# Mutating a minibinder against a Dabb family protein

The target was a Dabb family protein from Undibacterium.

Target sequence: MLGHIAAFSHHVLFCLKRPDSSEDRAQLLAALHALAQIEVVRGMHISLPAAPGHDPVVDRNYDLSLLLFFDSIEDEKTYQSHALHQKFIQENAALLGSVRVFDSFSQNSN

Starting binder sequence: GLSLQELIYNVLRAMGFSDDDARWLASLLAWFIRSYVAAQEKKNEDGGFDLDTDEFLNALREFFKKLGFDVSSDVIRRVRDAARDFYRENQ

Here is the predicted structure of the unmutated complex.
């Protein structure tokens, strides 16, 4: 059976400005892991596009994914205002070619 | 209605940025501004924020510098205006 599902999710798809740079990828990955210290984060999934599938409905146009779960949208705002999150943006923004954000309310509580 | 990223992109294009630079900067600026607003909302008792401050203009300037751009104050103010209009106007 499906367990507890957090009320709010924050999903960010990152493209690197230099996708061929293993150094930049490693730096971003390490910086993403450091966000786990932010206490309101109830769950964290950091991932790469799945390989080797070639299914046109599977969107692989990103370099790294950060999926975070929170108990509320207010907790996600606490995450965004946290000094570690502000540090993450300030220190790593220049590595990025684009950022796409998908914020969602859970619909599983029926 | 246009997203914050789309509004910023339009400002940068109007100010003469290339399509590639405007797309890149708009994506990152929208992300930065969202975080800035959330931080103000959390700190303020009424859940409010104010983008008409020198503090925000300086934060934008420093963010542009981190991305490699030393832009005019007019660019900074027009980006601030787009963000303010997105968050406060409902048109």
């Amino acid at each position: 059976m499906l367990g507890h599902i957090a009320a709010f999710s924050h999903h960010v798809l990152f493209c690197l400005k230099r996708p061929d740079s293993s150094e930049d990828r490693a730096q971003l990955l390490a910086a993403l892991h450091a966000l786990a210290q932010i206490e309101v984060v109830r769950g964290m999934h950091i991932s790469l596009p799945a390989a080797p599938g070639h299914d046109p409905v599977v969107d692989r146009n990103y370099d790294l994914s950060l999926l975070l779960f929170f108990d509320s949208i207010e907790d996600e705002k606490t995450y965004q205002s946290h000094a570690l999150h502000q540090k993450f943006i300030q220190e790593n923004a220049a590595l990025l070619g684009s950022v796409r954000v998908f914020d969602s309310f859970s619909q599983n509580s029926n | 209605g246009l997203s914050l990223q789309e509004l910023i992109y339009n400002v940068l294009r109007a100010m003469g940025f290339s399509d590639d630079d405007a797309r890149w900067l708009a994506s990152l600026l929208a992300w930065f501004i969202r975080s800035y607003v959330a931080a103000q909302e959390k700190k303020n008792e009424d859940g409010g924020f104010d983008l008409d401050t020198d503090e925000f203009l300086n934060a934008l300037r420093e963010f542009f510098k981190k991305l490699g751009f030393d832009v005019s104050s007019d660019v900074i103010r027009r980006v601030r205006d787009a963000a303010r209009d997105f968050y406060r106007e409902n048109q």

All structures and effects described here were computed, not measured in an experiment.

## Mutant 1: L28K and A38D

In the binder's second helix, Leu28 rested against target Leu96, and Ala38 against target Gln80. The predicted binding verdict was much worse, and the pair was dropped. No reliable complex emerged. Burying either new charge could have been costly, but the two effects were inseparable.

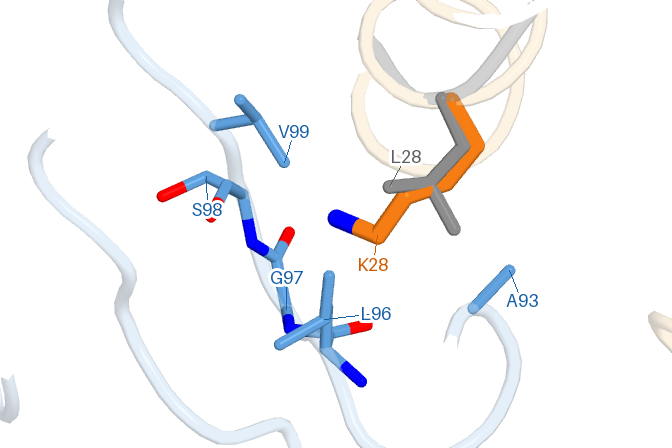
L28K overlaid on the earlier pose near target Leu96 and Val99, with the old side chain gray, the new one orange and target residues blue. Only one of the repeated predictions is pictured each time, with dashes for its possible hydrogen bonds; the text goes by what most predictions agree on, which may be fewer bonds.

## Mutant 2: L28Y

Binder Leu28, the partner of target Leu96, became tyrosine. Against the best design so far, predicted binding was far weaker, so leucine stayed. The binder's placement became uncertain, perhaps because the rigid ring could not fit where leucine did.

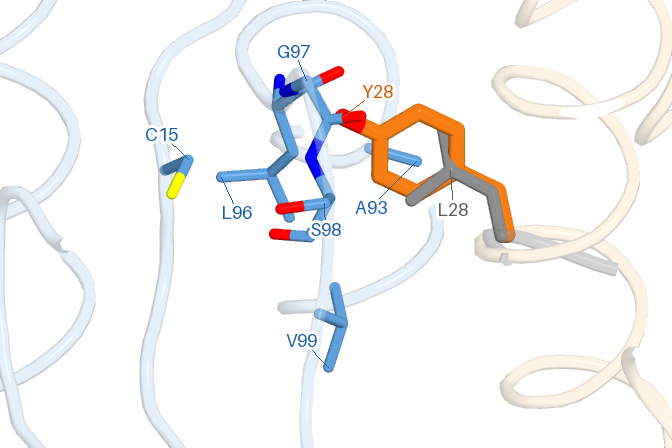
L28Y overlaid on the earlier pose near target Cys15, Leu96 and Val99.

## Mutant 3: F32L

Binder Phe32, in helix 2, only grazed target Ile89 and Gln90. F32L seemed to diminish predicted affinity and was discarded. Leucine brushed the same residues, so the contacts did not explain the loss.

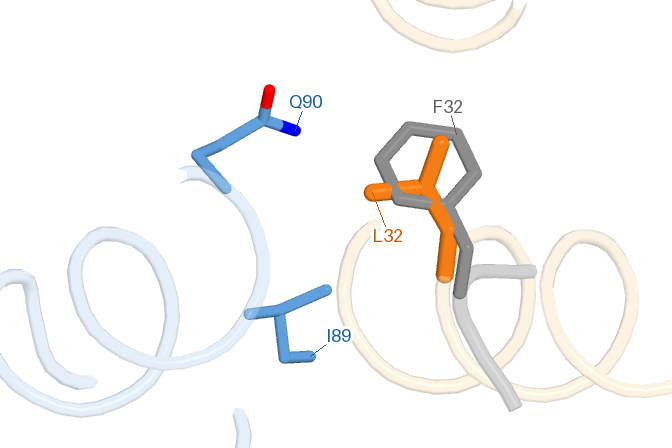
F32L beside target Ile89 and Gln90.

## Mutant 4: L67F

Binder Leu67, in helix 3, lay against target Ala93 and Ala94. Swapping in phenylalanine left a much weaker predicted binder, which was set aside. The ring reached both alanines, but binder Phe63 lost target Ile89. Extra bulk against this helical surface may have displaced neighbouring packing.

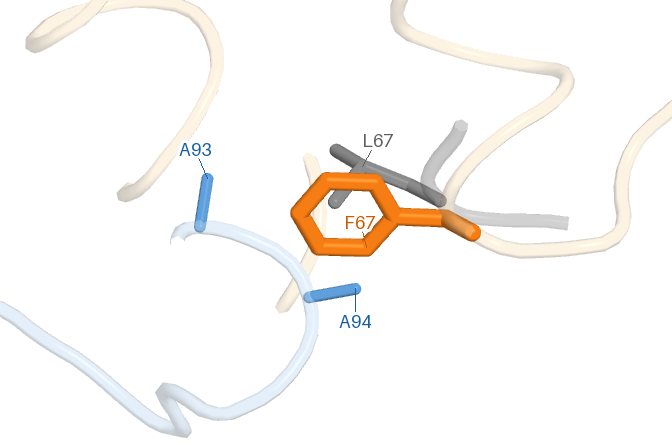
L67F beside target Ala93 and Ala94.

## Mutant 5: W31M

Binder Trp31, in helix 2, nestled among target Phe14, Phe88, Ile89, Leu96 and Val99. Binding was predicted to worsen with W31M, so tryptophan remained. Methionine kept only Ile89. Binder Ser27 also lost its hydrogen bond to the target Val99 backbone, although binder Ala38 gained target Ser81. A slender chain probably could not span this hydrophobic patch as the broad indole ring did.

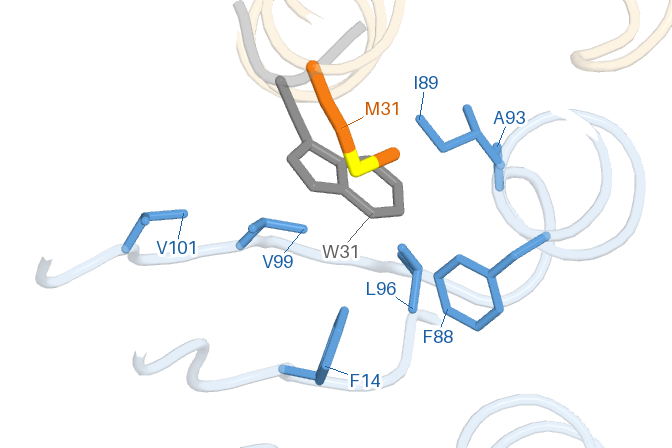
W31M among target Phe14, Phe88, Ile89, Leu96 and Val99.

## Mutant 6: L28A

Binder Leu28, next to target Leu96, was shortened to alanine. Compared with the best design so far, L28A was far weaker in the prediction and was abandoned. No dependable pose was found. Since both shrinking and enlarging this residue hurt, the site likely needed leucine's particular size and shape.

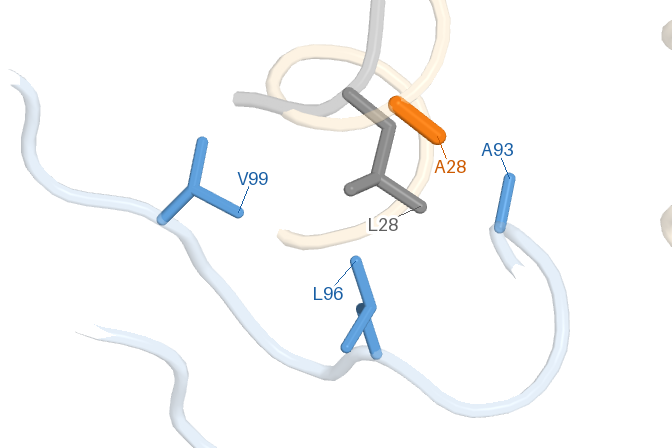
L28A near target Ala93, Leu96 and Val99.

## Mutant 7: S35N and L67Y

Binder Ser35, in helix 2, hydrogen-bonded to target His85 and the Gln80 backbone, while binder Leu67 covered target Ala93 and Ala94. Together the mutations seemed to cut predicted affinity sharply, and neither was kept. The complex could not be modelled with confidence. Crowding at position 67 would echo L67F, though asparagine may also have contributed.

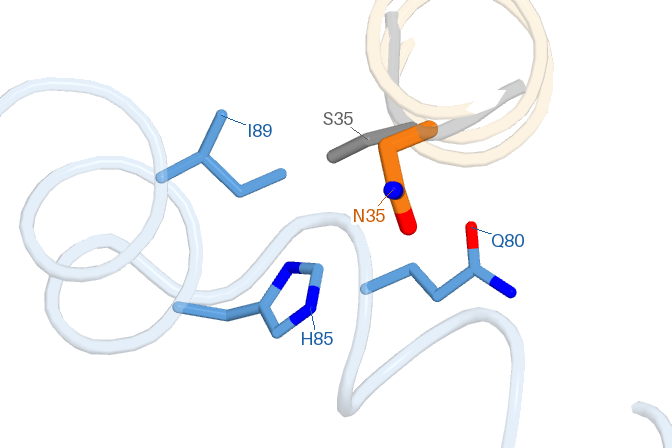
S35N overlaid on the earlier pose near target Gln80, His85 and Ile89.

## Mutant 8: S27D and K66H

Binder Ser27, in helix 2, hydrogen-bonded to the backbone of target Val99, and Lys66, in helix 3, leaned on target Gln90. Swapping in both left an about equally good predicted binder, so the starting design stayed. Asp27 retained the bond and touched target Ser98, while His66 kept Gln90 and bonded to its backbone. Extra contacts evidently did not guarantee a gain.

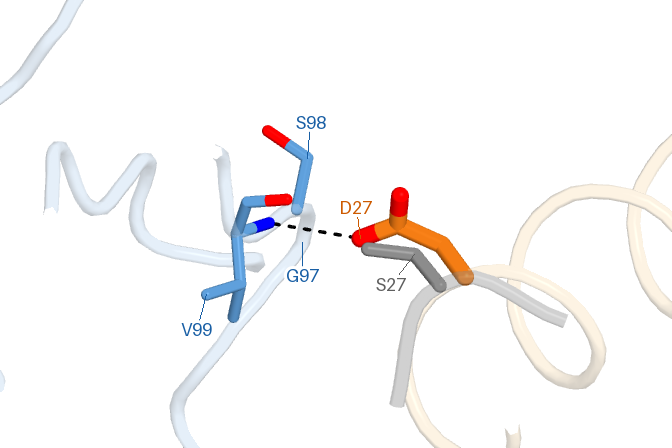
S27D beside target Gly97, Ser98 and Val99.

## Mutant 9: W24Y and L67Y

Binder Trp24, in helix 2, lay against target Lys17 and Gly97 and hydrogen-bonded to the Leu96 backbone. Binder Leu67 met target Ala93 and Ala94. The computed verdict was much worse binding, and the pair was rejected. No trustworthy pose remained. Every mutant with a ring at position 67 had fared badly, so Tyr24 could not be judged separately.

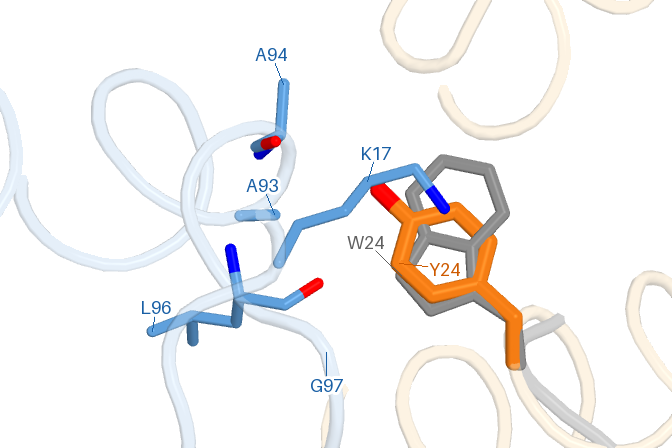
W24Y overlaid on the earlier pose near target Lys17, Leu96 and Gly97.

## Mutant 10: Y36Q

Binder Tyr36, in helix 2, had no steady contact with the target. Y36Q was predicted to bind more strongly than the best design so far and took its place. Gln36 hydrogen-bonded to target Gln86. Its flexible amide, able to donate and accept hydrogen bonds, probably reached a partner that tyrosine could not.

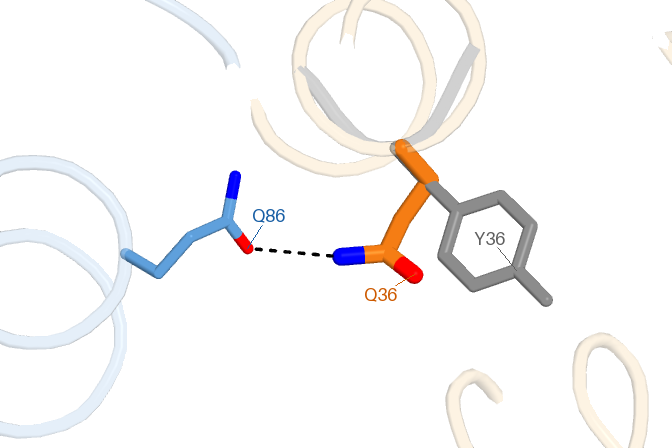
Y36Q beside target Gln86.

## Mutant 11: Q5F and A38N

Binder Gln5, in helix 1, made no lasting target contact, whereas Ala38 touched target Gln80. The pair seemed to lower predicted affinity and was not carried forward. Phe5 made no lasting contact either, and Asn38 still met Gln80, leaving the cause unclear.

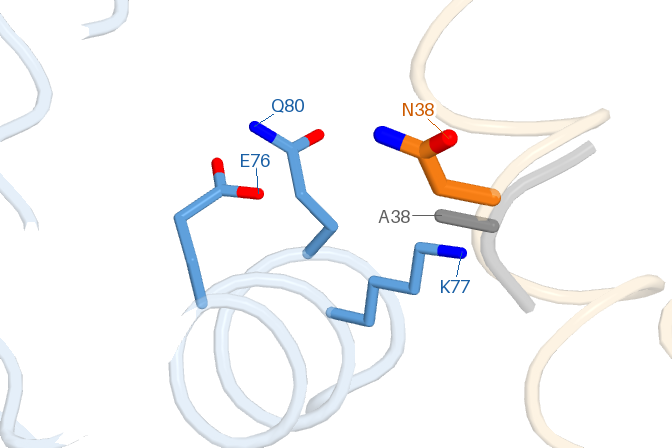
A38N near target Glu76, Lys77 and Gln80.

## Mutant 12: L4A and K66I

Binder Leu4, in helix 1, had no stable target contact, and Lys66 rested on target Gln90. Swapping in both gave a stronger predicted binder, which became the best design so far. Ala4 still lacked a partner, Ile66 kept Gln90, and binder Leu67 lost target Ala94. These contacts offered no clear explanation, and neither mutation could be credited alone.

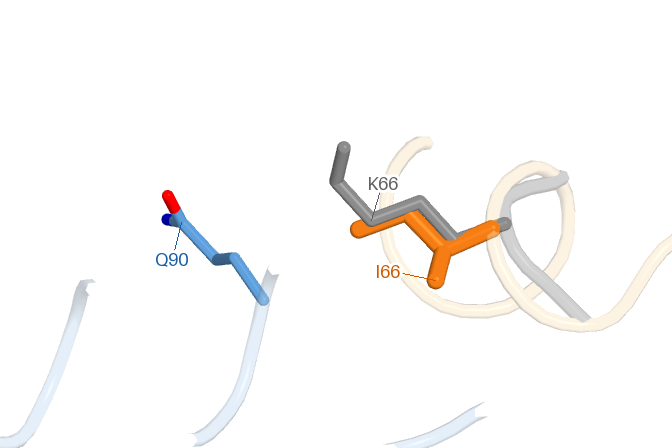
K66I beside target Gln90.

## Mutant 13: F32Y

Binder Phe32 now just brushed target Ile89. With F32Y, predicted binding held about steady, and phenylalanine was retained. Tyr32 sat more firmly against Ile89, but binder Ser35 lost its bond to the target Gln80 backbone. Together with F32L, this suggested that an aromatic ring suited the position, perhaps by supporting the binder's fold.

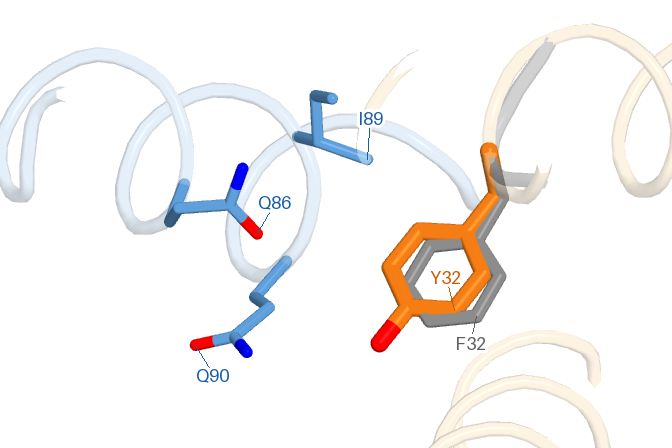
F32Y near target Gln86, Ile89 and Gln90.

## Mutant 14: K42R

Binder Lys42, in helix 2, hydrogen-bonded to target Thr78 and lay against it and Ser81. Relative to the best design so far, K42R was roughly equivalent in predicted binding and was not adopted. Arginine preserved these contacts, plausibly because it is also a long hydrogen-bond donor. Gains elsewhere came with losses, including the salt bridge from binder Glu41 to target Lys77.

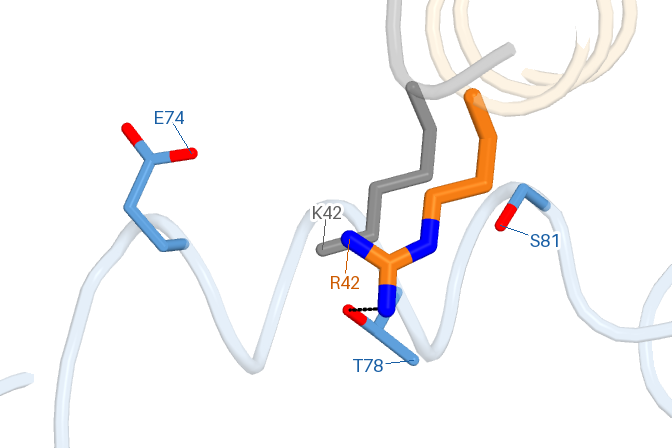
K42R near target Glu74, Thr78 and Ser81.

## Mutant 15: W24R

Binder Trp24 still touched target Lys17 and Gly97 and bonded to the Leu96 backbone. W24R seemed to enhance predicted affinity and was carried forward. Arginine kept those contacts and added a hydrogen bond to the target Ala94 backbone. Its guanidinium group suits backbone carbonyls, which may have outweighed repulsion from Lys17. Binder Ser27 and Leu28 also gained target Ser98, while binder Ser35 traded its bond to the target Gln80 backbone for one from its own backbone to Gln86.

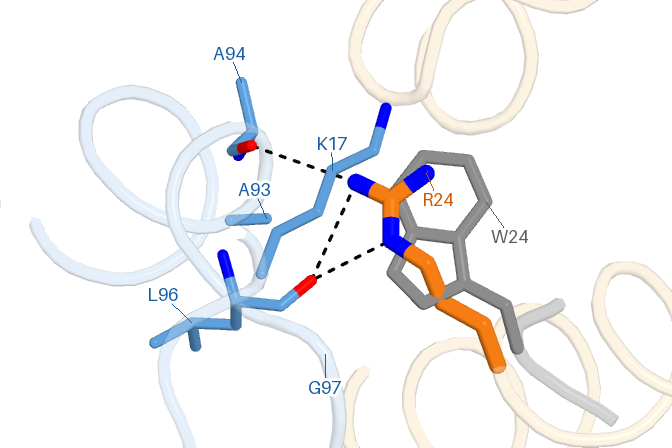
W24R near target Lys17, Ala94, Leu96 and Gly97.

## Mutant 16: I66N

Binder Ile66 leaned against target Gln90. Swapping in asparagine left a similarly good predicted binder, so isoleucine stayed. Asn66 hydrogen-bonded to the Gln90 backbone instead, and binder Phe32 settled against target Ile89. Position 66 apparently did not require a hydrophobic side chain.

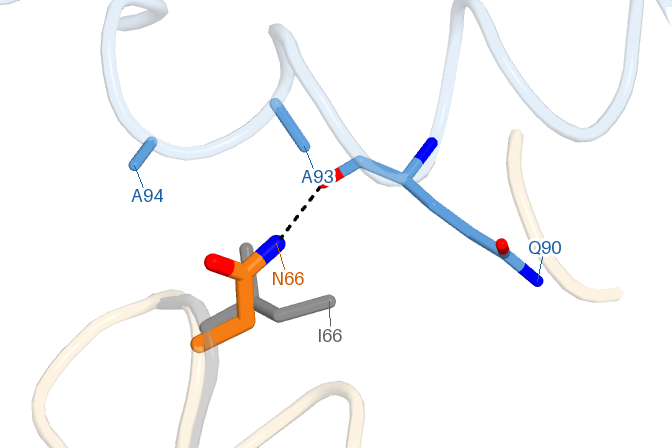
I66N near target Gln90, Ala93 and Ala94.

## The final design

The best design overall was mutant 15, carrying L4A, W24R, Y36Q and K66I. It had a confidently modelled interface and was predicted to bind far better than the starting design.

Final binder sequence: GLSAQELIYNVLRAMGFSDDDARRLASLLAWFIRSQVAAQEKKNEDGGFDLDTDEFLNALREFFKILGFDVSSDVIRRVRDAARDFYRENQ

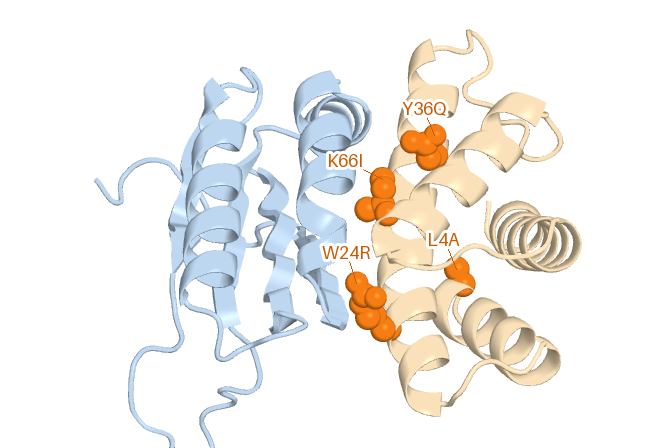
The final complex, with the target pale blue, the binder pale orange and side chains that differ from the start as orange spheres.

## What this target wants from a binder

The predictions favored a closely fitted hydrophobic centre. Binder Trp31 spanned target Phe14, Phe88, Ile89, Leu96 and Val99, with binder Leu28 against target Leu96. From helix 3, Phe63 met target Ile89 and Ala93, and Leu67 met Ala93.

Around that centre, they favored hydrogen bonding: binder Arg24 to the target backbone at Ala94 and Leu96, Gln36 to target Gln86, and lysine or arginine at position 42 to target Thr78. Binder position 32 did best with an aromatic ring, while position 66 accepted isoleucine or asparagine.

The predictions argued against resizing binder Leu28, slimming Trp31 or placing a ring at position 67. Keeping Ser35 and Ala38 also looked prudent, although their replacements were tested only alongside other mutations.